# Varying an antibody against SH3 domain-binding glutamic acid-rich-like protein

A phenylalanine on a loop of SH3 domain-binding glutamic acid-rich-like protein meets both chains of the antibody Fv studied here. All structures and binding effects below are predicted by computation, not measured.

Target: MVIRVFIASSSGFVAIKKKQQDVVRFLEANKIEFEEVDITMSEEQRQWMYKNVPPEKKPAQGNPLPPQIFNGDRYCGDYDSFFESKESNTVFSFLGLKPRLTSKVGKSYLILV

Starting antibody: VH: EVQLVESGGGLVQPGRSLRLSCTASGFTFSKYIMDWVRQAPGKGLEWVAEIEGNTVVIHTEYAESVKGRFTISRDDSKSIVYLQMNSLRTEDTALYYCTRLIVQLFDPLIFAYMDVWGKGTTVTVSS VL: DIQMTQSPSSVSASVGDRVTITCRASQSISIGLNWYQQKPGKAPKLLIYKADSLQSGVPSRFSGSGSGTDFTLTISSLQPEDFASYFCQQGYKSPFTFGGGTKVEME

Computed backbone of the complex, before any changes:
């Protein structure tokens, strides 16, 4: 199962760009294997994202905004859920991954910038 | 009925401060992005600032002309958005509107528009 | 920032006339263009979003068209209540900039 981060690469919205970057940079820094799924490049992937975000997580208007995070086909969450998981040191559980521990402090790679 | 009502405008000298308020009603305020747009007398519209809703990390954005001097904030419990305006200049003289920004993902792109506007509050910066 | 150039800056017209206002973006904004109407002493009101979509309650005499960089607002038969200023706005990329406006006034 590979982490999938749904993004809009052509989005002109600074807040969306910053959120997408924060997710991607975290995954890169922790050496978590993932793929970016660009919804501006594939109608099929865009429609899949709309269908597979749980109804309770859909916005009041329109379609779910990127970033959206999946592990394979399992929904992990949106940016807010991701951020909260970092703040509570539960991000590996959020991603459906086994925790990683540092040898000397007994903590995983959840110590973030 | 969806309503936005601005207040806090007035006449102030250059270098002074004002805080504008915008009280929202008729919708779930906390879920919406809110913007300030201004209109100098006899001029067009200029976007000023924006604050996100419905997120644990609140992003704000500012026009270059006000960055560092203006601060947008919100109190979701009171359904109020604020614009703190410091170091006011004569070119900040304008009617200030509070707006509700709609951002939607339409195939294939993300677009924004302002579907609700308040009546505005006048800020005059004069010696 | 994306510059929005509106033309003409003003139009003198009579009731019943067809009025066309144009808006040009300095770079492609796809269909991310909005039109607002502002009557004297009033707040702007959304007419059209996404280039050609009418906001609820807007009369069908208003229509929008265009994509990329060139956009048009058309009033098919001008009514007395349509004498106002009209502003385009791009909603494609922050900051969401406005055109300079077009004043439609009675001939």
């Amino acid at each position: 199962m590979v982490i999938r981060v749904f993004i809009a690469s052509s989005s002109g919205f600074v807040a969306i760009k910053k959120k997408q970057q924060d997710v991607v940079r975290f995954l890169e820094a922790n050496k978590i294997e993932f793929e970016e799924v660009d919804i501006t490049m594939s109608e099929e992937q865009r429609q899949w994202m709309y269908k597979n975000v749980p109804p309770e997580k859909k916005p009041a208007q329109g379609n779910p905004l990127p970033p959206q995070i999946f592990n394979g086909d399992r929904y992990c969450g949106d940016y807010d859920s991701f951020f909260e998981s970092k703040e509570s040191n539960t991000v590996f559980s959020f991603l459906g991954l086994k925790p990683r521990l540092t040898s000397k402090v007994g903590k995983s790679y959840l110590i973030l910038v | 009925e969806v309503q936005l009502v601005e207040s806090g405008g007035g006449l102030v000298q250059p270098g002074r401060s004002l805080r504008l308020s915008c009280t929202a009603s008729g919708f779930t305020f906390s879920k919406y992005i809110m913007d300030w747009v201004r209109q100098a007398p006899g001029k067009g519209l200029e976007w000023v600032a924006e604050i996100e809703g419905n997120t644990v990390v609140i992003h704000t954005e500012y026009a270059e002309s006000v960055k560092g001097r203006f601060t947008i904030s919100r109190d979701d419990s009171k359904s109020i958005v604020y614009l703190q305006m410091n170091s006011l200049r004569t070119e900040d003289t304008a009617l200030y509107y509070c707006t509700r920004l709609i951002v939607q993902l339409f195939d294939p792109l993300i677009f924004a528009y302002m579907d609700v506007w308040g009546k505005g509050t006048t800020v005059t910066v004069s010696s | 920032d994306i510059q929005m150039t509106q033309s003409p800056s003003s139009v003198s017209a009579s009731v019943g006339d067809r009025v066309t206002i144009t808006c040009r973006a300095s770079q492609s904004i796809s269909i991310g263009l909005n039109w607002y109407q502002q009557k004297p002493g009033k707040a702007p009101k959304l007419l059209i979003y996404k280039a050609d979509s009418l906001q609820s309650g807007v009369p069908s005499r208003f229509s929008g068209s265009g994509s990329g960089t060139d956009f048009t607002l058309t009033i098919s038969s001008l009514q007395p209540e349509d004498f106002a200023s009209y502003f385009c706005q791009q909603g494609y990329k922050s900051p969401f900039t406005f055109g300079g406006g077009t004043k439609v006034e009675m001939e």

H: and L: mark the antibody's heavy and light chains, and target residues have no prefix. Numbering is sequential along each chain. Each design is compared with its parent, the best design so far.

## Design 1: H:Q104R

H:Q104, in CDR-H3, rests against Q61 and hydrogen-bonds to it. Arginine is predicted to strengthen binding, and this design becomes the parent. H:R104 keeps the packing without the bond, so the benefit may come from contacts gained elsewhere, including a hydrogen bond from H:T55 to K19.

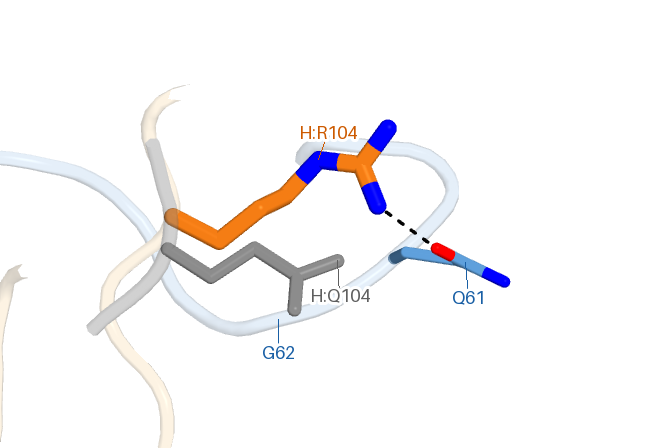
H:Q104R beside Q61 and G62, with the old side chain gray, the new one orange and target residues blue. Only one of the repeated predictions is pictured each time, with dashes for its possible hydrogen bonds; the text follows the consensus of the predictions, so the two can differ.

## Design 2: H:I110V

H:I110, in CDR-H3, nestles among the hydrophobic F13, I16, L65 and P66. The valine design is predicted to bind more weakly. One carbon smaller, valine no longer reaches P66 and probably underfills the site.

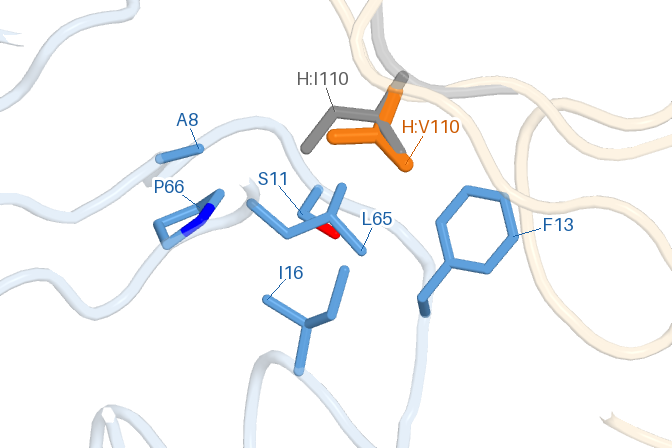
H:I110V among F13, I16, L65 and P66.

## Design 3: H:P108A and L:Y92V

H:P108 in CDR-H3 lies against R46, while L:Y92 in CDR-L3 grazes S10, G12 and F13. Together the mutations are predicted to strengthen binding, and both are kept. Alanine still meets R46, and H:V103 and H:L105 gain hydrophobic contact with L65. This may outweigh the lost salt bridge from H:D107 to R46, though neither mutation can be credited alone.

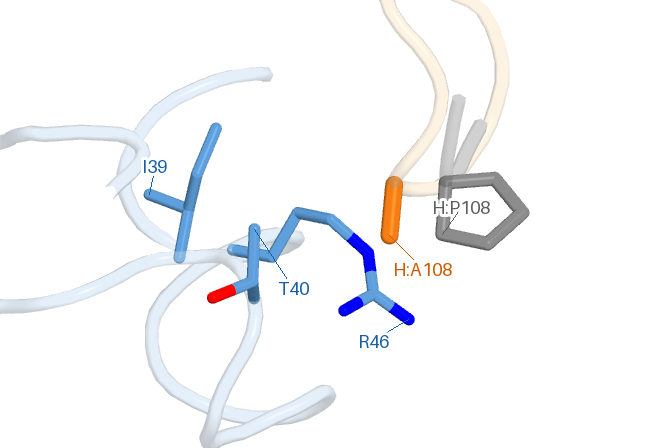
H:P108A near I39, T40 and R46.

## Design 4: H:I110Y

Tyrosine replaces the isoleucine lodged among F13, I16, L65 and P66. Predicted binding is far weaker, and the complex cannot be modelled reliably. The ring and its hydroxyl are probably too bulky and polar for this space.

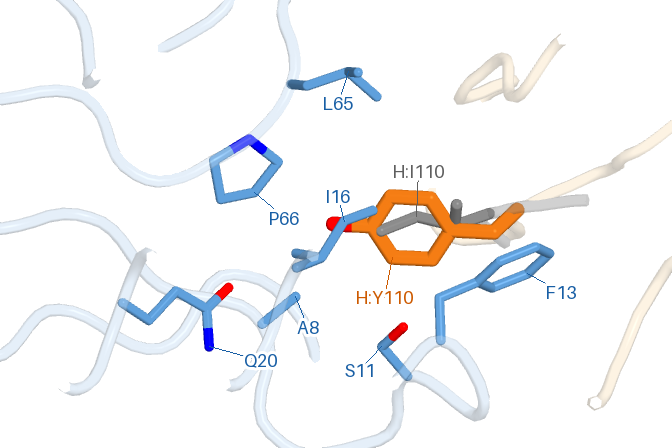
H:I110Y with F13, I16, Q20, L65 and P66.

## Design 5: L:S94D

In the parent, L:S94 of CDR-L3 only brushes G12. With aspartate, the antibody is predicted to bind more tightly and becomes the new parent. L:D94 hydrogen-bonds to G12 backbone to backbone, rests on V14 and bonds to its backbone too. A carboxylate plausibly suits the exposed amides where this target helix begins.

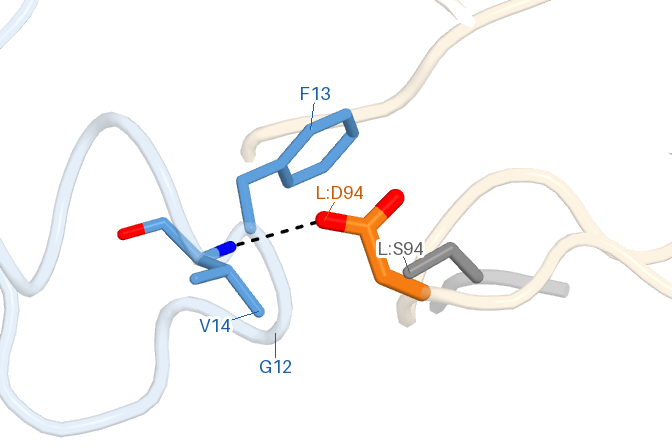
L:S94D beside G12, F13 and V14.

## Design 6: H:R104Q

H:R104, which leans on Q61, reverts to glutamine. Predicted binding is essentially unchanged, so arginine stays. The hydrogen bond to Q61 returns, and arginine's earlier advantage seems to depend on the surrounding sequence.

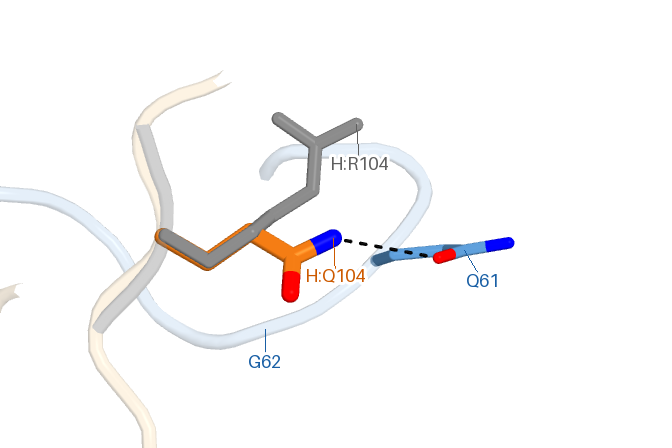
H:R104Q beside Q61 and G62.

## Design 7: H:L105T and H:I110L

H:L105 in CDR-H3 contacts I39, Y50, N63 and L65, while H:I110 sits against F13, I16, L65 and P66. The pair of mutations is predicted to weaken binding greatly, leaving no dependable model of the complex. Threonine may be too short and polar, or leucine branched in an awkward place; their effects cannot be separated.

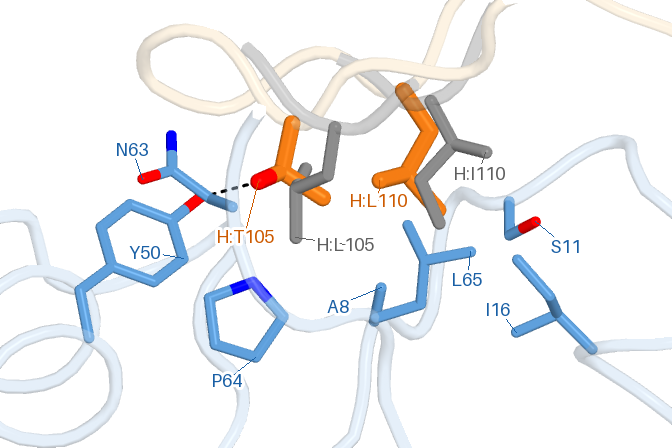
H:L105T and H:I110L with I16, Y50, N63 and L65.

## Design 8: H:A108I and L:D52S

H:A108 touches R46, whereas L:D52 in CDR-L2 has no lasting target contact. This design is predicted to bind more weakly. Isoleucine adds contact with T40 and H:D107 regains its salt bridge to R46, so the contacts do not explain the loss.

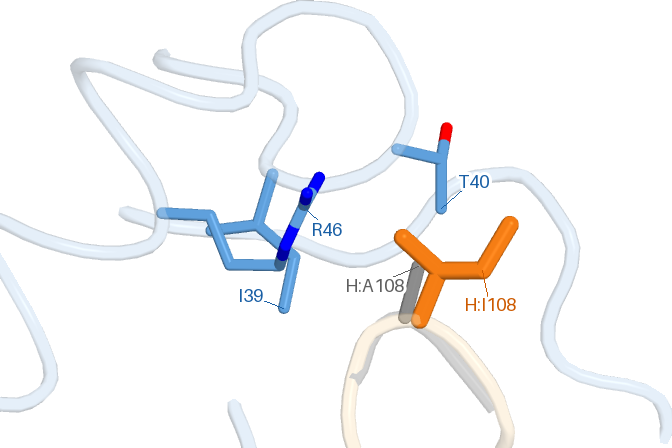
H:A108I near I39, T40 and R46.

## Design 9: H:E52D

H:E52, in CDR-H2, forms a salt bridge with K19. Aspartate is predicted to weaken binding sharply. The bridge survives, but H:T55 and H:V56 let go of D80, which bonds to H:N54 instead. The shorter side chain may pull the loop out of position to reach the lysine.

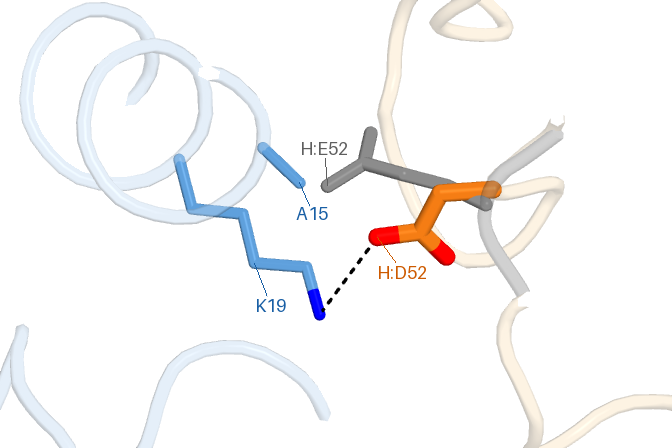
H:E52D near A15 and K19, with the parent laid onto the new pose.

## Design 10: H:E52N and L:K93H

H:E52 pairs with K19, and L:K93 in CDR-L3 lies against G12. Much weaker binding is predicted for the double mutant. Histidine keeps the G12 contact, but neutral asparagine loses the salt bridge, and H:V56 loses its hydrogen bond to D80. Design 9 makes the missing glutamate the likelier cause, though histidine may contribute.

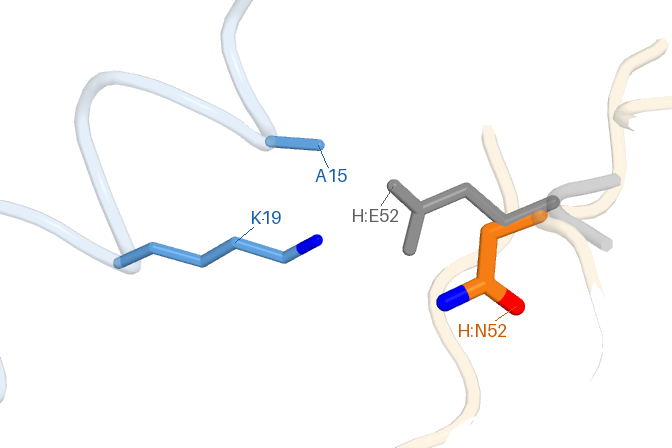
H:E52N near A15 and K19.

## Design 11: L:G91L

L:G91, in CDR-L3, makes only glancing contact with F13. The leucine design is predicted to bind far more weakly. Leucine gains no hold on F13, and H:V103 loses its own, suggesting that the added bulk disturbs neighboring CDR-H3.

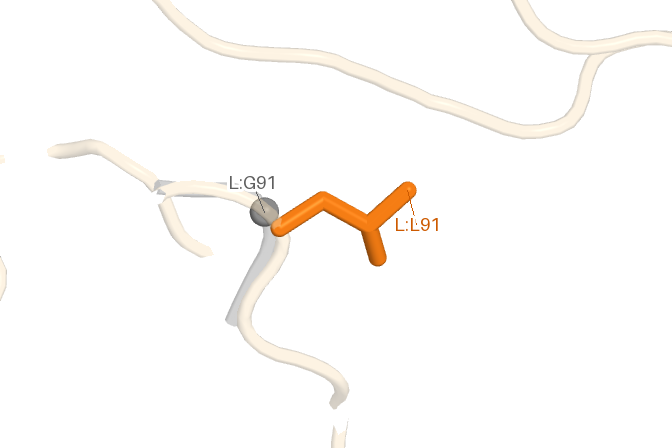
L:G91L, with no target residue close enough to draw.

## Design 12: H:F111I

H:F111, in CDR-H3, just skims F13. Isoleucine is predicted to weaken binding. It remains peripheral, while H:R104 gains a bond to the Q61 backbone and H:L105 slips off L65. The aromatic ring may help support the loop's shape.

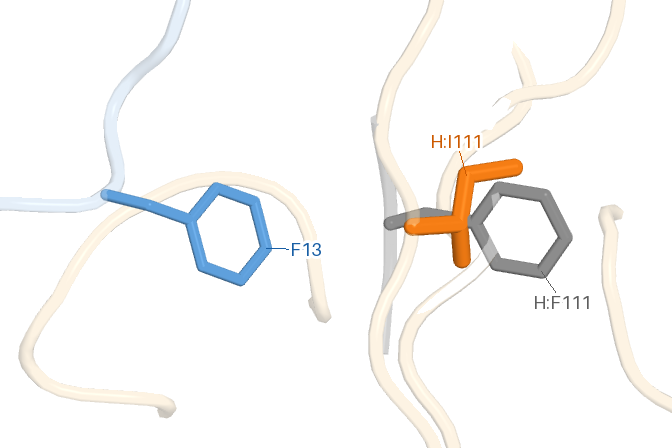
H:F111I beside F13.

## Design 13: H:V57K

H:V57, in CDR-H2, sits against Y79 and F83. Lysine leaves predicted binding about the same, and the parent keeps valine. Lysine retains only F83, perhaps through its hydrocarbon stem, so the Y79 contact appears dispensable.

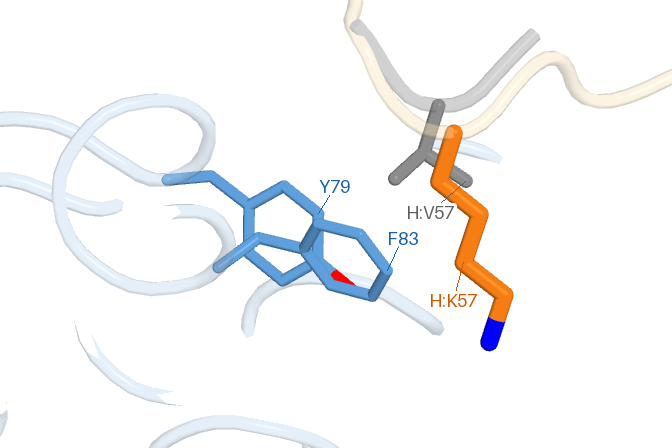
H:V57K beside Y79 and F83.

## Design 14: L:V92S

L:V92 lightly touches G12 and F13. With serine, the antibody is predicted to bind more weakly. Those faint contacts persist and hydrogen bonds appear elsewhere, so the interface offers no clear explanation.

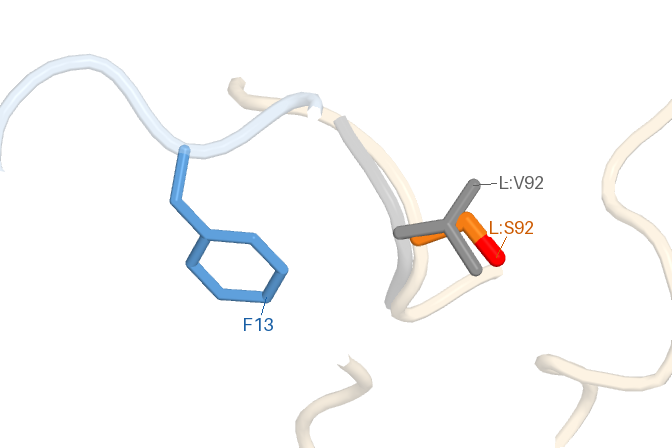
L:V92S near F13.

## Design 15: H:V57T and L:V92M

H:V57 rests on Y79 and F83, and L:V92 grazes G12 and F13. Mutating both is predicted to weaken binding. Methionine stays marginal, threonine scarcely reaches the two rings, and H:V56 separates from D80. A loosened CDR-H2 may be responsible, but neither mutation is tested alone.

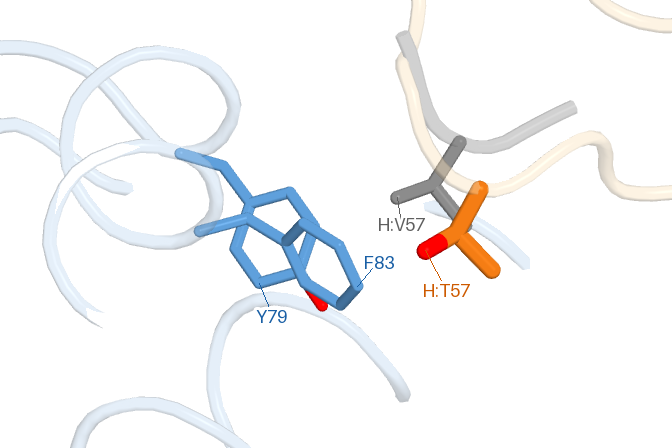
H:V57T beside Y79 and F83.

## Design 16: H:T55Q and H:A112D

H:T55 in CDR-H2 hydrogen-bonds to D80, and H:A112 in CDR-H3 touches F13. The mutant is predicted to bind far more weakly, with no trustworthy placement on the target. Burying a charge against F13 is probably costly, although glutamine could also upset the D80 bond.

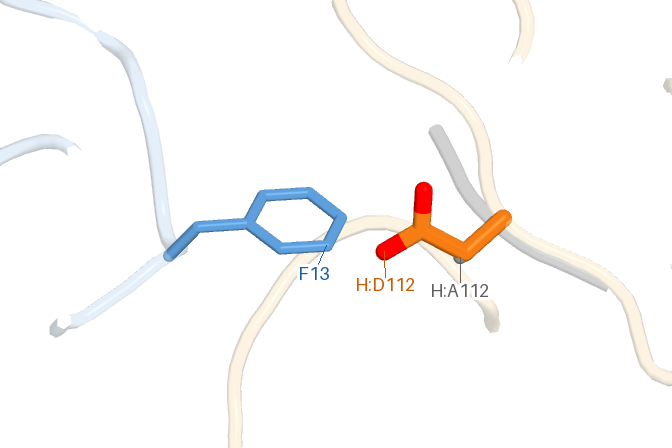
H:A112D beside F13, with the variant laid onto the parent's pose.

## What this target wants

Design 5 is the best overall, carrying H:Q104R, H:P108A, L:Y92V and L:S94D. It is predicted to bind far more tightly than the start, and its interface is modelled with confidence.

Final antibody: VH: EVQLVESGGGLVQPGRSLRLSCTASGFTFSKYIMDWVRQAPGKGLEWVAEIEGNTVVIHTEYAESVKGRFTISRDDSKSIVYLQMNSLRTEDTALYYCTRLIVRLFDALIFAYMDVWGKGTTVTVSS VL: DIQMTQSPSSVSASVGDRVTITCRASQSISIGLNWYQQKPGKAPKLLIYKADSLQSGVPSRFSGSGSGTDFTLTISSLQPEDFASYFCQQGVKDPFTFGGGTKVEME

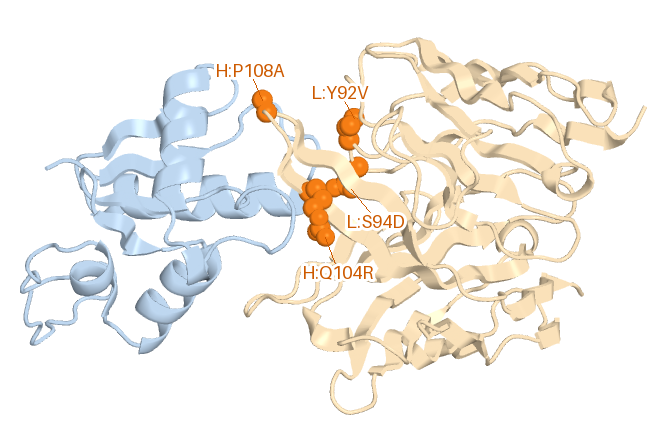
The final complex, with the target pale blue, the antibody pale orange and side chains that differ from the start as orange spheres.

The predictions favor a closely fitted hydrophobic core. H:I110, H:V103, H:A112 and L:F96 surround F13, while H:L105 spans I39, Y50, N63 and L65. Isoleucine suits H:110 better than smaller valine or bulkier tyrosine.

Around that core, they favor two acids: glutamate at H:52, which reaches K19 while H:T55 and H:V56 hold D80, and aspartate at L:94 against the V14 backbone. They also prefer L:G91, L:V92 and H:F111, despite little target contact. H:104 accepts arginine or glutamine, and H:57 valine or lysine.

The predictions argue against shortening H:E52, resizing H:I110 or adding bulk at L:91. Paired mutations suggest, less firmly, avoiding charge at H:112, a small polar residue at H:105 and a large one at H:108.